Mutating a minibinder against a thioredoxin domain-containing protein

The target is a thioredoxin domain-containing protein from Macrostomum lignano.

Target sequence: MRANSLLTTAVVSCLLLSIPPASAHPVSHLSGAADPPAAESSGTSVNIIHVNPLQIERDLRDYDTAIVFYYVEYCPVCAQLRPVYAKASYLLQQQQLDETLDGETSSTRRVLAAVNCGANARSCIRTGVTRVPLFKRFRNGGRISEVLRYPRVNAQMLLAAVNA

Starting binder sequence: DEVEEALQIFKLKLGLGYRYAKRRGIKVDEDRMISEFLEEAKKEGFELLEEIKEKVREWMKEQ

Predicted starting complex, target first:
Amino acid sequence: MRANSLLTTAVVSCLLLSIPPASAHPVSHLSGAADPPAAESSGTSVNIIHVNPLQIERDLRDYDTAIVFYYVEYCPVCAQLRPVYAKASYLLQQQQLDETLDGETSSTRRVLAAVNCGANARSCIRTGVTRVPLFKRFRNGGRISEVLRYPRVNAQMLLAAVNA
Amino acid sequence: DEVEEALQIFKLKLGLGYRYAKRRGIKVDEDRMISEFLEEAKKEGFELLEEIKEKVREWMKEQ
């Protein structure tokens, strides 16, 4: 059983730990283990941040709009959505780079983030997240939220939501 | 209530995978799954482990 948990956690965490700092994080594979530390260096995963469900306003305070993907390791639908979310993050990164190169100074700050509800199950439950997968859009530095409901989400829909 | 909170955590963390396996006829070692969950719950400060175990088993039988 633990081998399955560790493999699932590592795969998901690698895709969703696209945090710019190069610092290694301690890896805990015990009792609600945190995400693995190694972020793969790639042009496909740099814009997803991992946030604390109890600290949304702290973690998202610097963003005008954020999407948050809530997931667990033992969720086949969540696993199918991971590459979709990674593609959306890549597209957002390219868009923001193009805006910077074009000299756009009025661009809103936007991010795709994620919460591992397997590692944060108690916190997810206490903040009202009892089913996954779930997408929420946060505005105003995390102060305003809404659930995004898509029968078949794709990367373009997520990009449009974060740009709206 | 501690027991209900633990059940909701179980359903969120493991419930989708368990239900998926049941629907597809994949054999699940339920006792091992429950035992590992209860070990984690104990480390998180849950105390009513036997009541939680029974509640999870009841939920599993409904699936």

All structures and effects on binding described here are computed predictions, not laboratory measurements.

The first candidate carries L14M in the binder's first helix, where leucine packs against the target's Tyr74. Predicted affinity is essentially unchanged. The binder shifts and Met14 finds no steady partner, which suggests that this leucine contact is dispensable in the starting design.

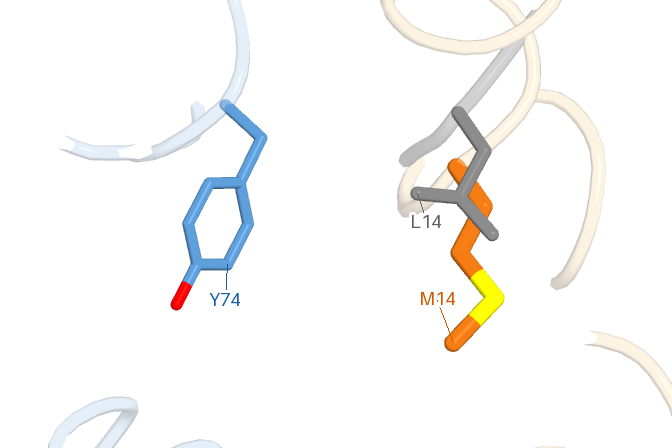
L14M beside the target's Tyr74, with the old side chain in gray, the new one in orange and target residues in blue. These views use one predicted model apiece and draw its polar contacts as dashes; some don't hold up in repeat predictions, and the text doesn't count them.

F46Q replaces a loop phenylalanine that rests against the target's Arg122. This candidate is expected to be a much weaker binder, and it has no reliably predicted pose. An aromatic ring offers arginine a broad, flat surface, which the smaller, polar glutamine probably cannot replace.

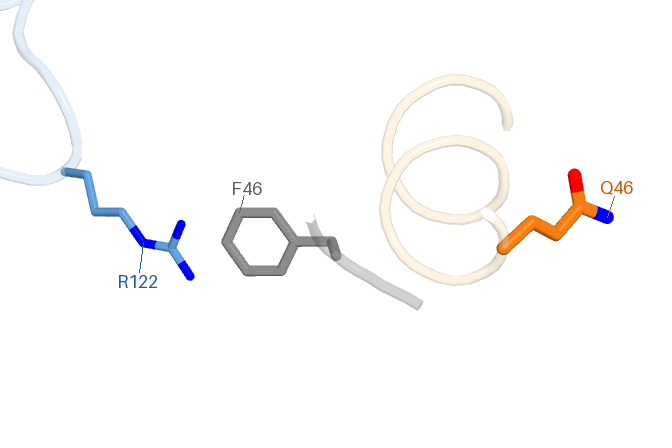
F46Q near the target's Arg122, with the variant laid onto the earlier pose.

Y20I changes a first-helix tyrosine that lies against the target's Pro76. In silico, the candidate performs about as well as the parent sequence. The binder moves and Ile20 meets the target's Tyr74 instead, so one nonpolar contact may simply substitute for another.

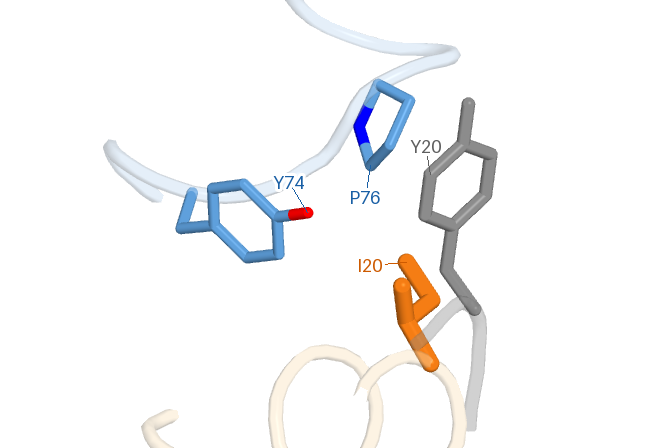
Y20I with the target's Tyr74 and Pro76.

Near the start of the first helix, E5R reverses the charge of a glutamate that forms salt bridges with the target's Arg122 and Arg126. Predicted affinity falls sharply, and the binder's placement becomes uncertain. The likely cause is repulsion, since a positive side chain now faces a positive patch.

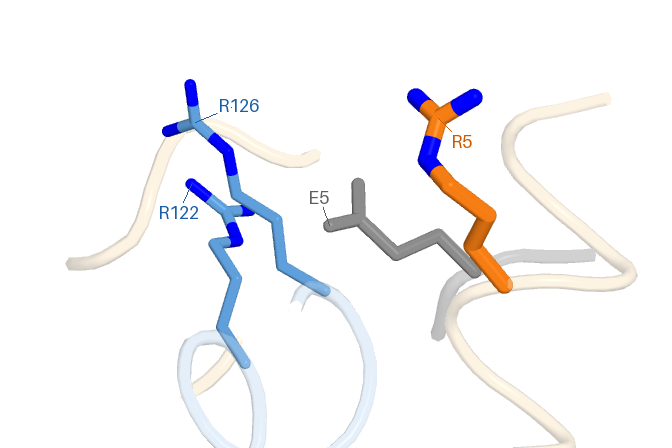
E5R with the target's Arg122 and Arg126.

The next candidate combines A21H in the first helix with E40Y in the second. Neither original residue has a steady target contact. The pair outperforms the starting design in silico by a wide margin, and this candidate becomes the parent sequence. In the shifted pose, His21 packs against the target's Tyr74 and hydrogen bonds to it, while Tyr40 only grazes the target's Ala121. The binder's Met33 also reaches Tyr74, and its Leu16 leaves the target's Cys75. Histidine's polar ring is a plausible partner for tyrosine, but this comparison cannot divide the credit between the mutations.

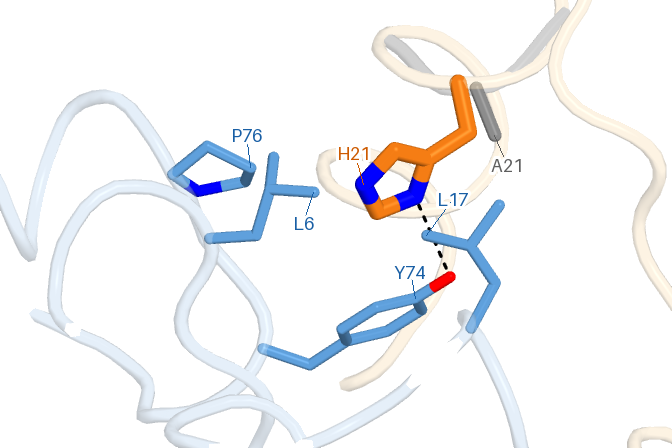
A21H among the target's Leu6, Leu17, Tyr74 and Pro76, with the old binder laid onto the new pose.

H21A removes the histidine that engages the target's Tyr74, and is paired with I26L at a loop position with no steady target contact. The result is a far poorer predicted binder. The pose changes, Ala21 merely brushes the target's Leu17, and Leu26 has no lasting partner. Tyr40 is still present, so losing the histidine is the likeliest explanation, although I26L may contribute.

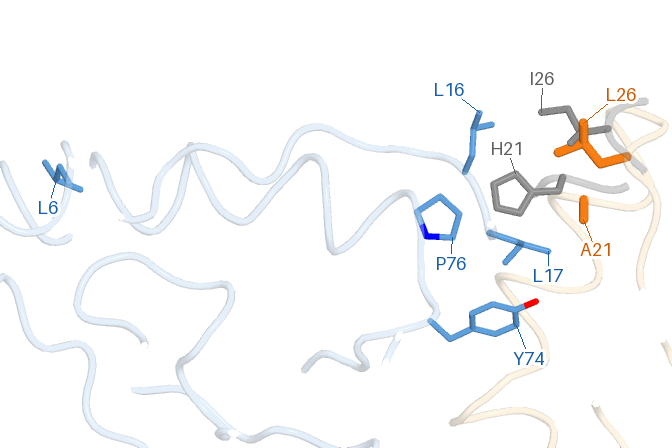
H21A and I26L, with the target's Leu6, Leu16, Leu17, Tyr74 and Pro76.

E5R is now combined with E44K. In the parent sequence, Glu5 forms a salt bridge with the target's Arg122, and Glu44, in the second helix, hydrogen bonds to that arginine through its backbone. The candidate underperforms badly in silico, with no dependable pose. Both mutations bring positive charge toward Arg122, but E5R alone was already damaging, so the effect of E44K remains unknown.

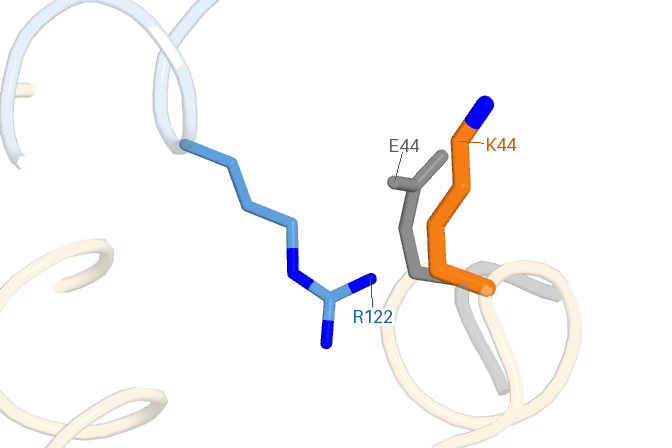
E44K near the target's Arg122, with the variant laid onto the earlier pose.

G17V adds a branched side chain at a first-helix glycine whose backbone hydrogen bonds to the backbone of the target's Tyr74. Predicted affinity drops steeply. Val17 packs against Tyr74, but the backbone bond disappears and the binder's His21 and Met33 both lose that tyrosine. New packing by the binder's Glu5 on the target's Arg122, and by its Leu16 on Cys75, does not compensate. Glycine probably allows a close approach that a side chain obstructs.

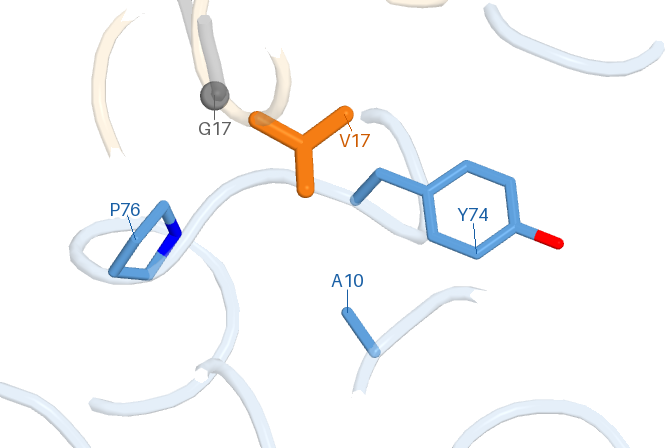
G17V with the target's Ala10, Tyr74 and Pro76.

In the second helix, R32N replaces an arginine with no steady target contact. The candidate is expected to bind about as well as the parent sequence. Asn32 also stays clear of the target, consistent with a position outside the interface.

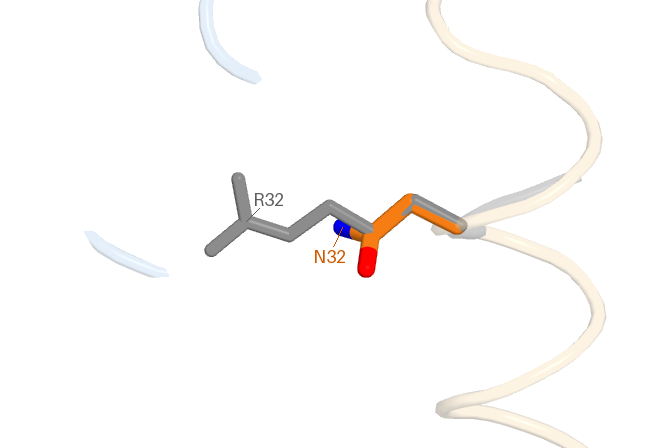
R32N, with the old binder laid onto the new pose and no target residue close enough to draw.

K13Y and Y20K arrive together in the first helix. Lys13 hydrogen bonds to the backbone of the target's Gly118 and packs against Gly118 and Ala121, while Tyr20 rests on the target's Pro76. A much weaker binder is predicted, and no pose can be trusted. Tyrosine may be unable to reproduce lysine's flexible reach, and Lys20 may be a poor partner for proline, but their effects cannot be separated.

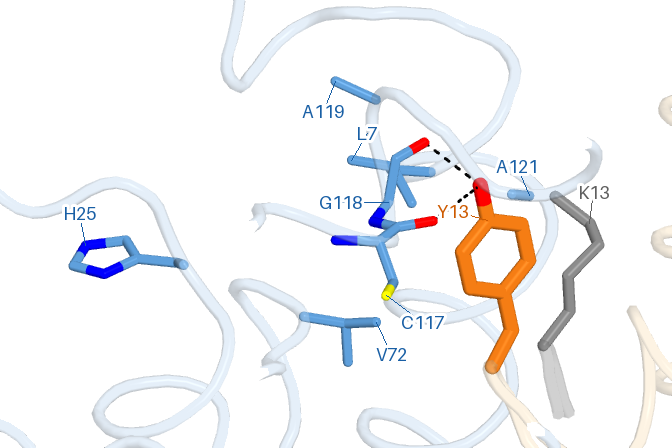
K13Y amid target residues including Val72, Cys117, Gly118 and Ala121.

K13S changes only the lysine that meets the target's Gly118 and Ala121. Predicted affinity again falls a long way. In the altered pose, Ser13 makes just glancing contact with the target's Val72, Tyr74, Gly118 and Ala121. Serine can form hydrogen bonds, but it seems too short to provide either lysine's bond to Gly118 or its packing.

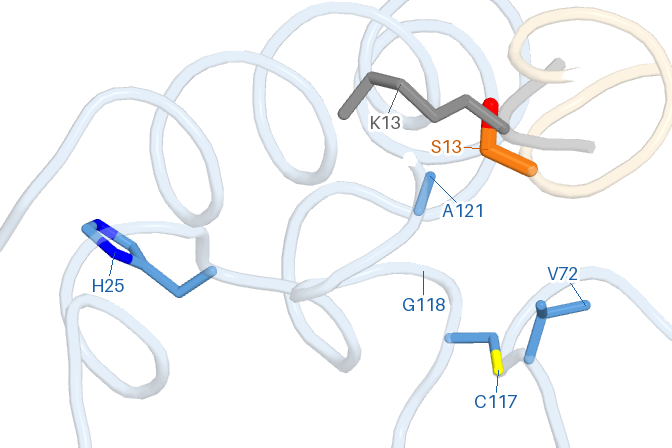
K13S with the target's His25, Val72, Cys117, Gly118 and Ala121.

H21V puts a nonpolar side chain in place of the histidine that packs against and hydrogen bonds to the target's Tyr74. This candidate is a poorer predicted binder. As the pose shifts, Val21 settles on the target's Leu15 and the binder's Met33 loses Tyr74. The binder's Leu16 gains the target's Cys75, and its Tyr20 gains Thr8. With only one residue changed, this is cleaner evidence that the histidine matters, probably by holding Tyr74.

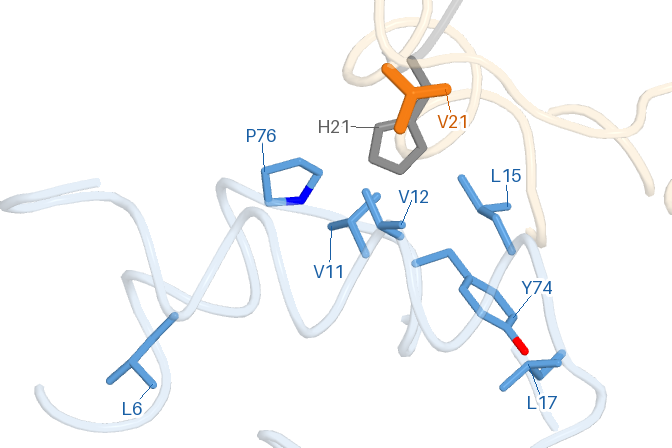
H21V among target residues including Leu15, Leu17, Tyr74 and Pro76.

A41L enlarges a second-helix alanine that has no steady contact with the target. Predicted affinity stays about level. The pose moves, but Leu41 finds no partner either, so the extra nonpolar surface apparently adds nothing to the interface.

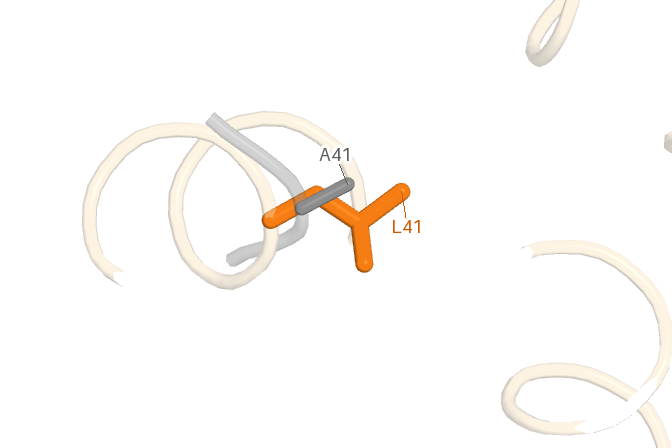
A41L, with no target residue close enough to draw.

Another candidate pairs G17S with E36F. Gly17 makes the backbone hydrogen bond to the target's Tyr74, whereas Glu36, in the second helix, has no steady contact. The combination is far behind the parent sequence in silico. The binder repositions, with Ser17 only skimming the target's Tyr74 and Pro76, and Phe36 packing on the target's Leu30. The binder's His21 and Met33 lose Tyr74, just as with G17V. Even serine may be too large here, though E36F could share the responsibility.

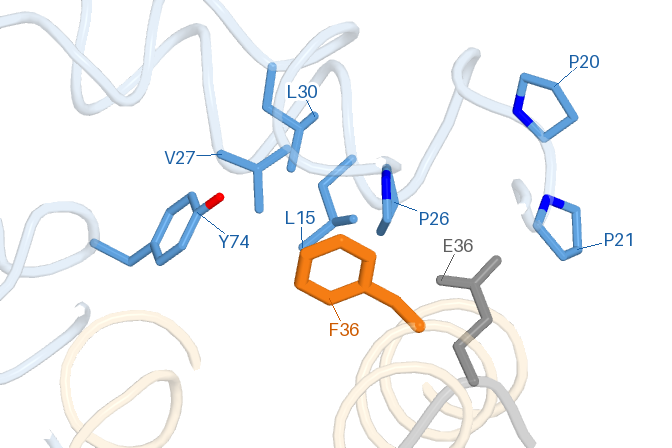
E36F among target residues including Leu15, Val27, Leu30 and Tyr74.

E5W replaces the glutamate that pairs with the target's Arg122 with a large, neutral aromatic residue. Expected binding strength hardly changes. Trp5 packs against the target's Arg122 and Ile125, while the shift costs the binder its Ile9 contact with Arg122 and its Gly17 backbone bond to Tyr74. The new packing may offset these losses. The salt bridge thus looks replaceable, which supports repulsion as the problem with E5R.

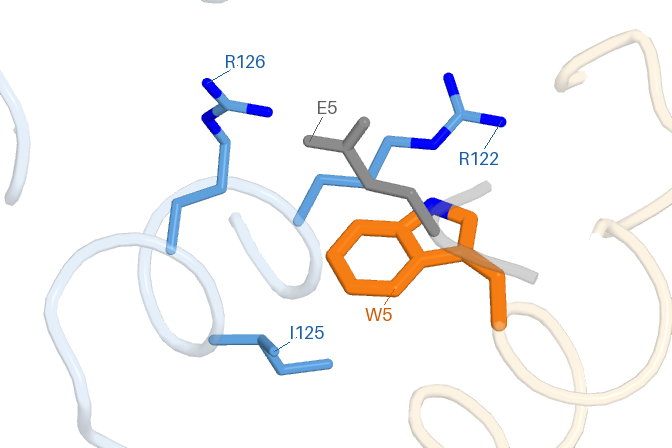
E5W with the target's Arg122, Ile125 and Arg126.

L16S puts a small polar residue in place of a first-helix leucine that packs against the target's Val132. The candidate is expected to be a stronger binder and becomes the parent sequence, retaining A21H and E40Y. Ser16 lies against the target's Cys75, and the shifted pose lets the binder's Tyr20 hydrogen bond to the target's Gln80. The smaller side chain may allow the helix to seat better. The gain comes even though the binder's Arg19 now approaches the target's similarly charged Arg131.

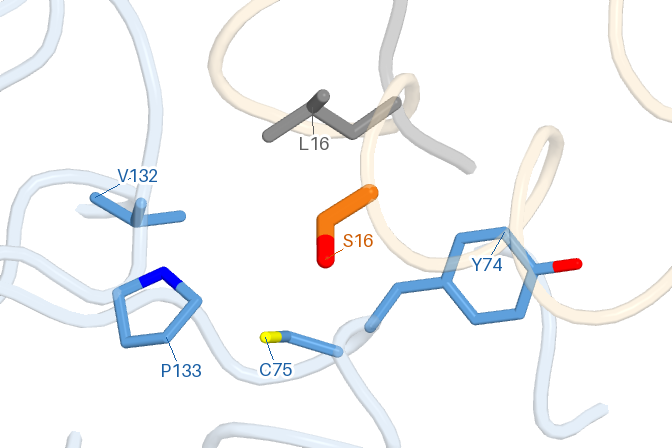
L16S with the target's Tyr74, Cys75, Val132 and Pro133.

E36R reverses the charge of a second-helix glutamate that now lightly touches the target's Leu7. Predicted affinity falls. The pose changes and Arg36 has no steady target contact, so the contacts offer little explanation for the decline.

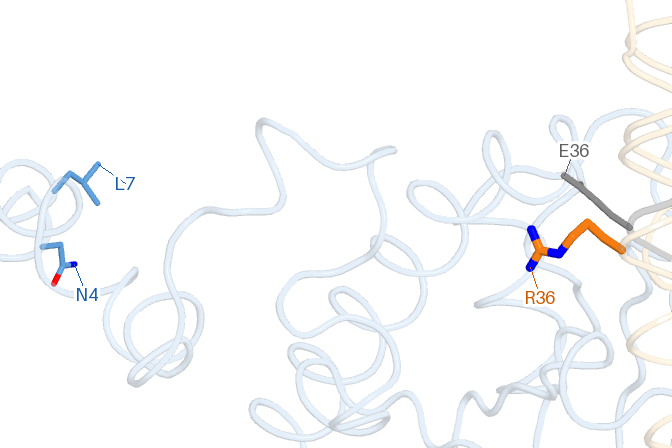
E36R with the target's Asn4 and Leu7.

G17F and E36Y introduce aromatic rings at the glycine that bonds to the backbone of the target's Tyr74 and at the glutamate that brushes its Leu7. The candidate underperforms the parent sequence in silico. In a rearranged pose, Phe17 packs against the target's Leu16, Leu17, Tyr74 and Pro76, while Tyr36 packs against that Leu16 and Tyr74 and hydrogen bonds to the latter. However, the binder's Met33 loses Tyr74, and its His21 moves from Tyr74 to the target's Leu17. Neither mutation is isolated, but the new packing seems not to repay the disruption seen with every replacement of Gly17.

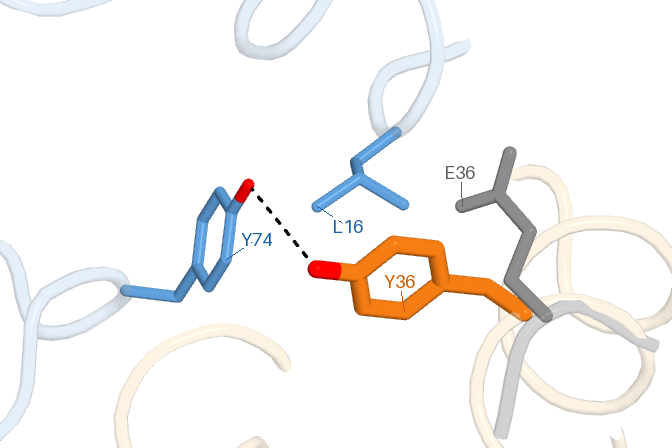
E36Y with the target's Leu16 and Tyr74, the old binder laid onto the new pose.

E44D shortens a second-helix glutamate that by now makes only faint contact with the target's Arg122. The candidate is neither a better nor a poorer predicted binder, so the mutation is not kept. Asp44 forms a salt bridge with Arg122 in a shifted pose. Such a pairing may be worth little if it is exposed to water.

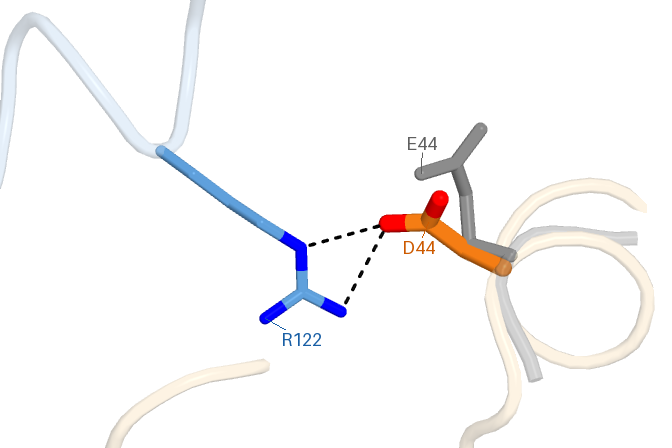
E44D beside the target's Arg122.

The best design overall carries L16S, A21H and E40Y. It is predicted to be a far stronger binder than the starting design, and its interface is modelled with confidence.

Final binder sequence: DEVEEALQIFKLKLGSGYRYHKRRGIKVDEDRMISEFLEYAKKEGFELLEEIKEKVREWMKEQ

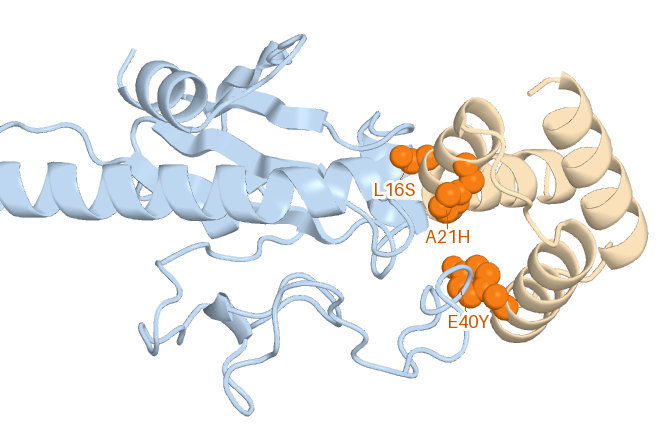
The final complex, with the target in pale blue, the binder in pale orange and the side chains that differ from the start as orange spheres.

The predictions favor a binder whose first helix fits closely around the target's Tyr74. That calls for glycine at binder position 17 and histidine at 21, with Met33 adding packing from the second helix. Nearby, serine is preferred to leucine at 16, and Tyr20 reaches the target's Pro76, Val77 and Gln80. Position 13 favors the long side chain of lysine, which bonds to the backbone of the target's Gly118. The binder's Leu12 lies against the target's Cys117, Ala121, Ile125 and Thr130 to Val132, and its Ile9 against Ile125, though neither was tested by mutation.

Around the target's Arg122, the predictions favor an aromatic ring at binder position 46 and accept either glutamate or tryptophan at 5. The changes tried at 32, 41 and, with its charge preserved, 44 make little difference, and the value of Tyr40 on its own is unresolved. They argue against arginine at 5 or 36, a short side chain at 13, glutamine at 46, and mutations that pull the binder's His21 and Met33 away from the target's Tyr74, even when new contacts form in exchange.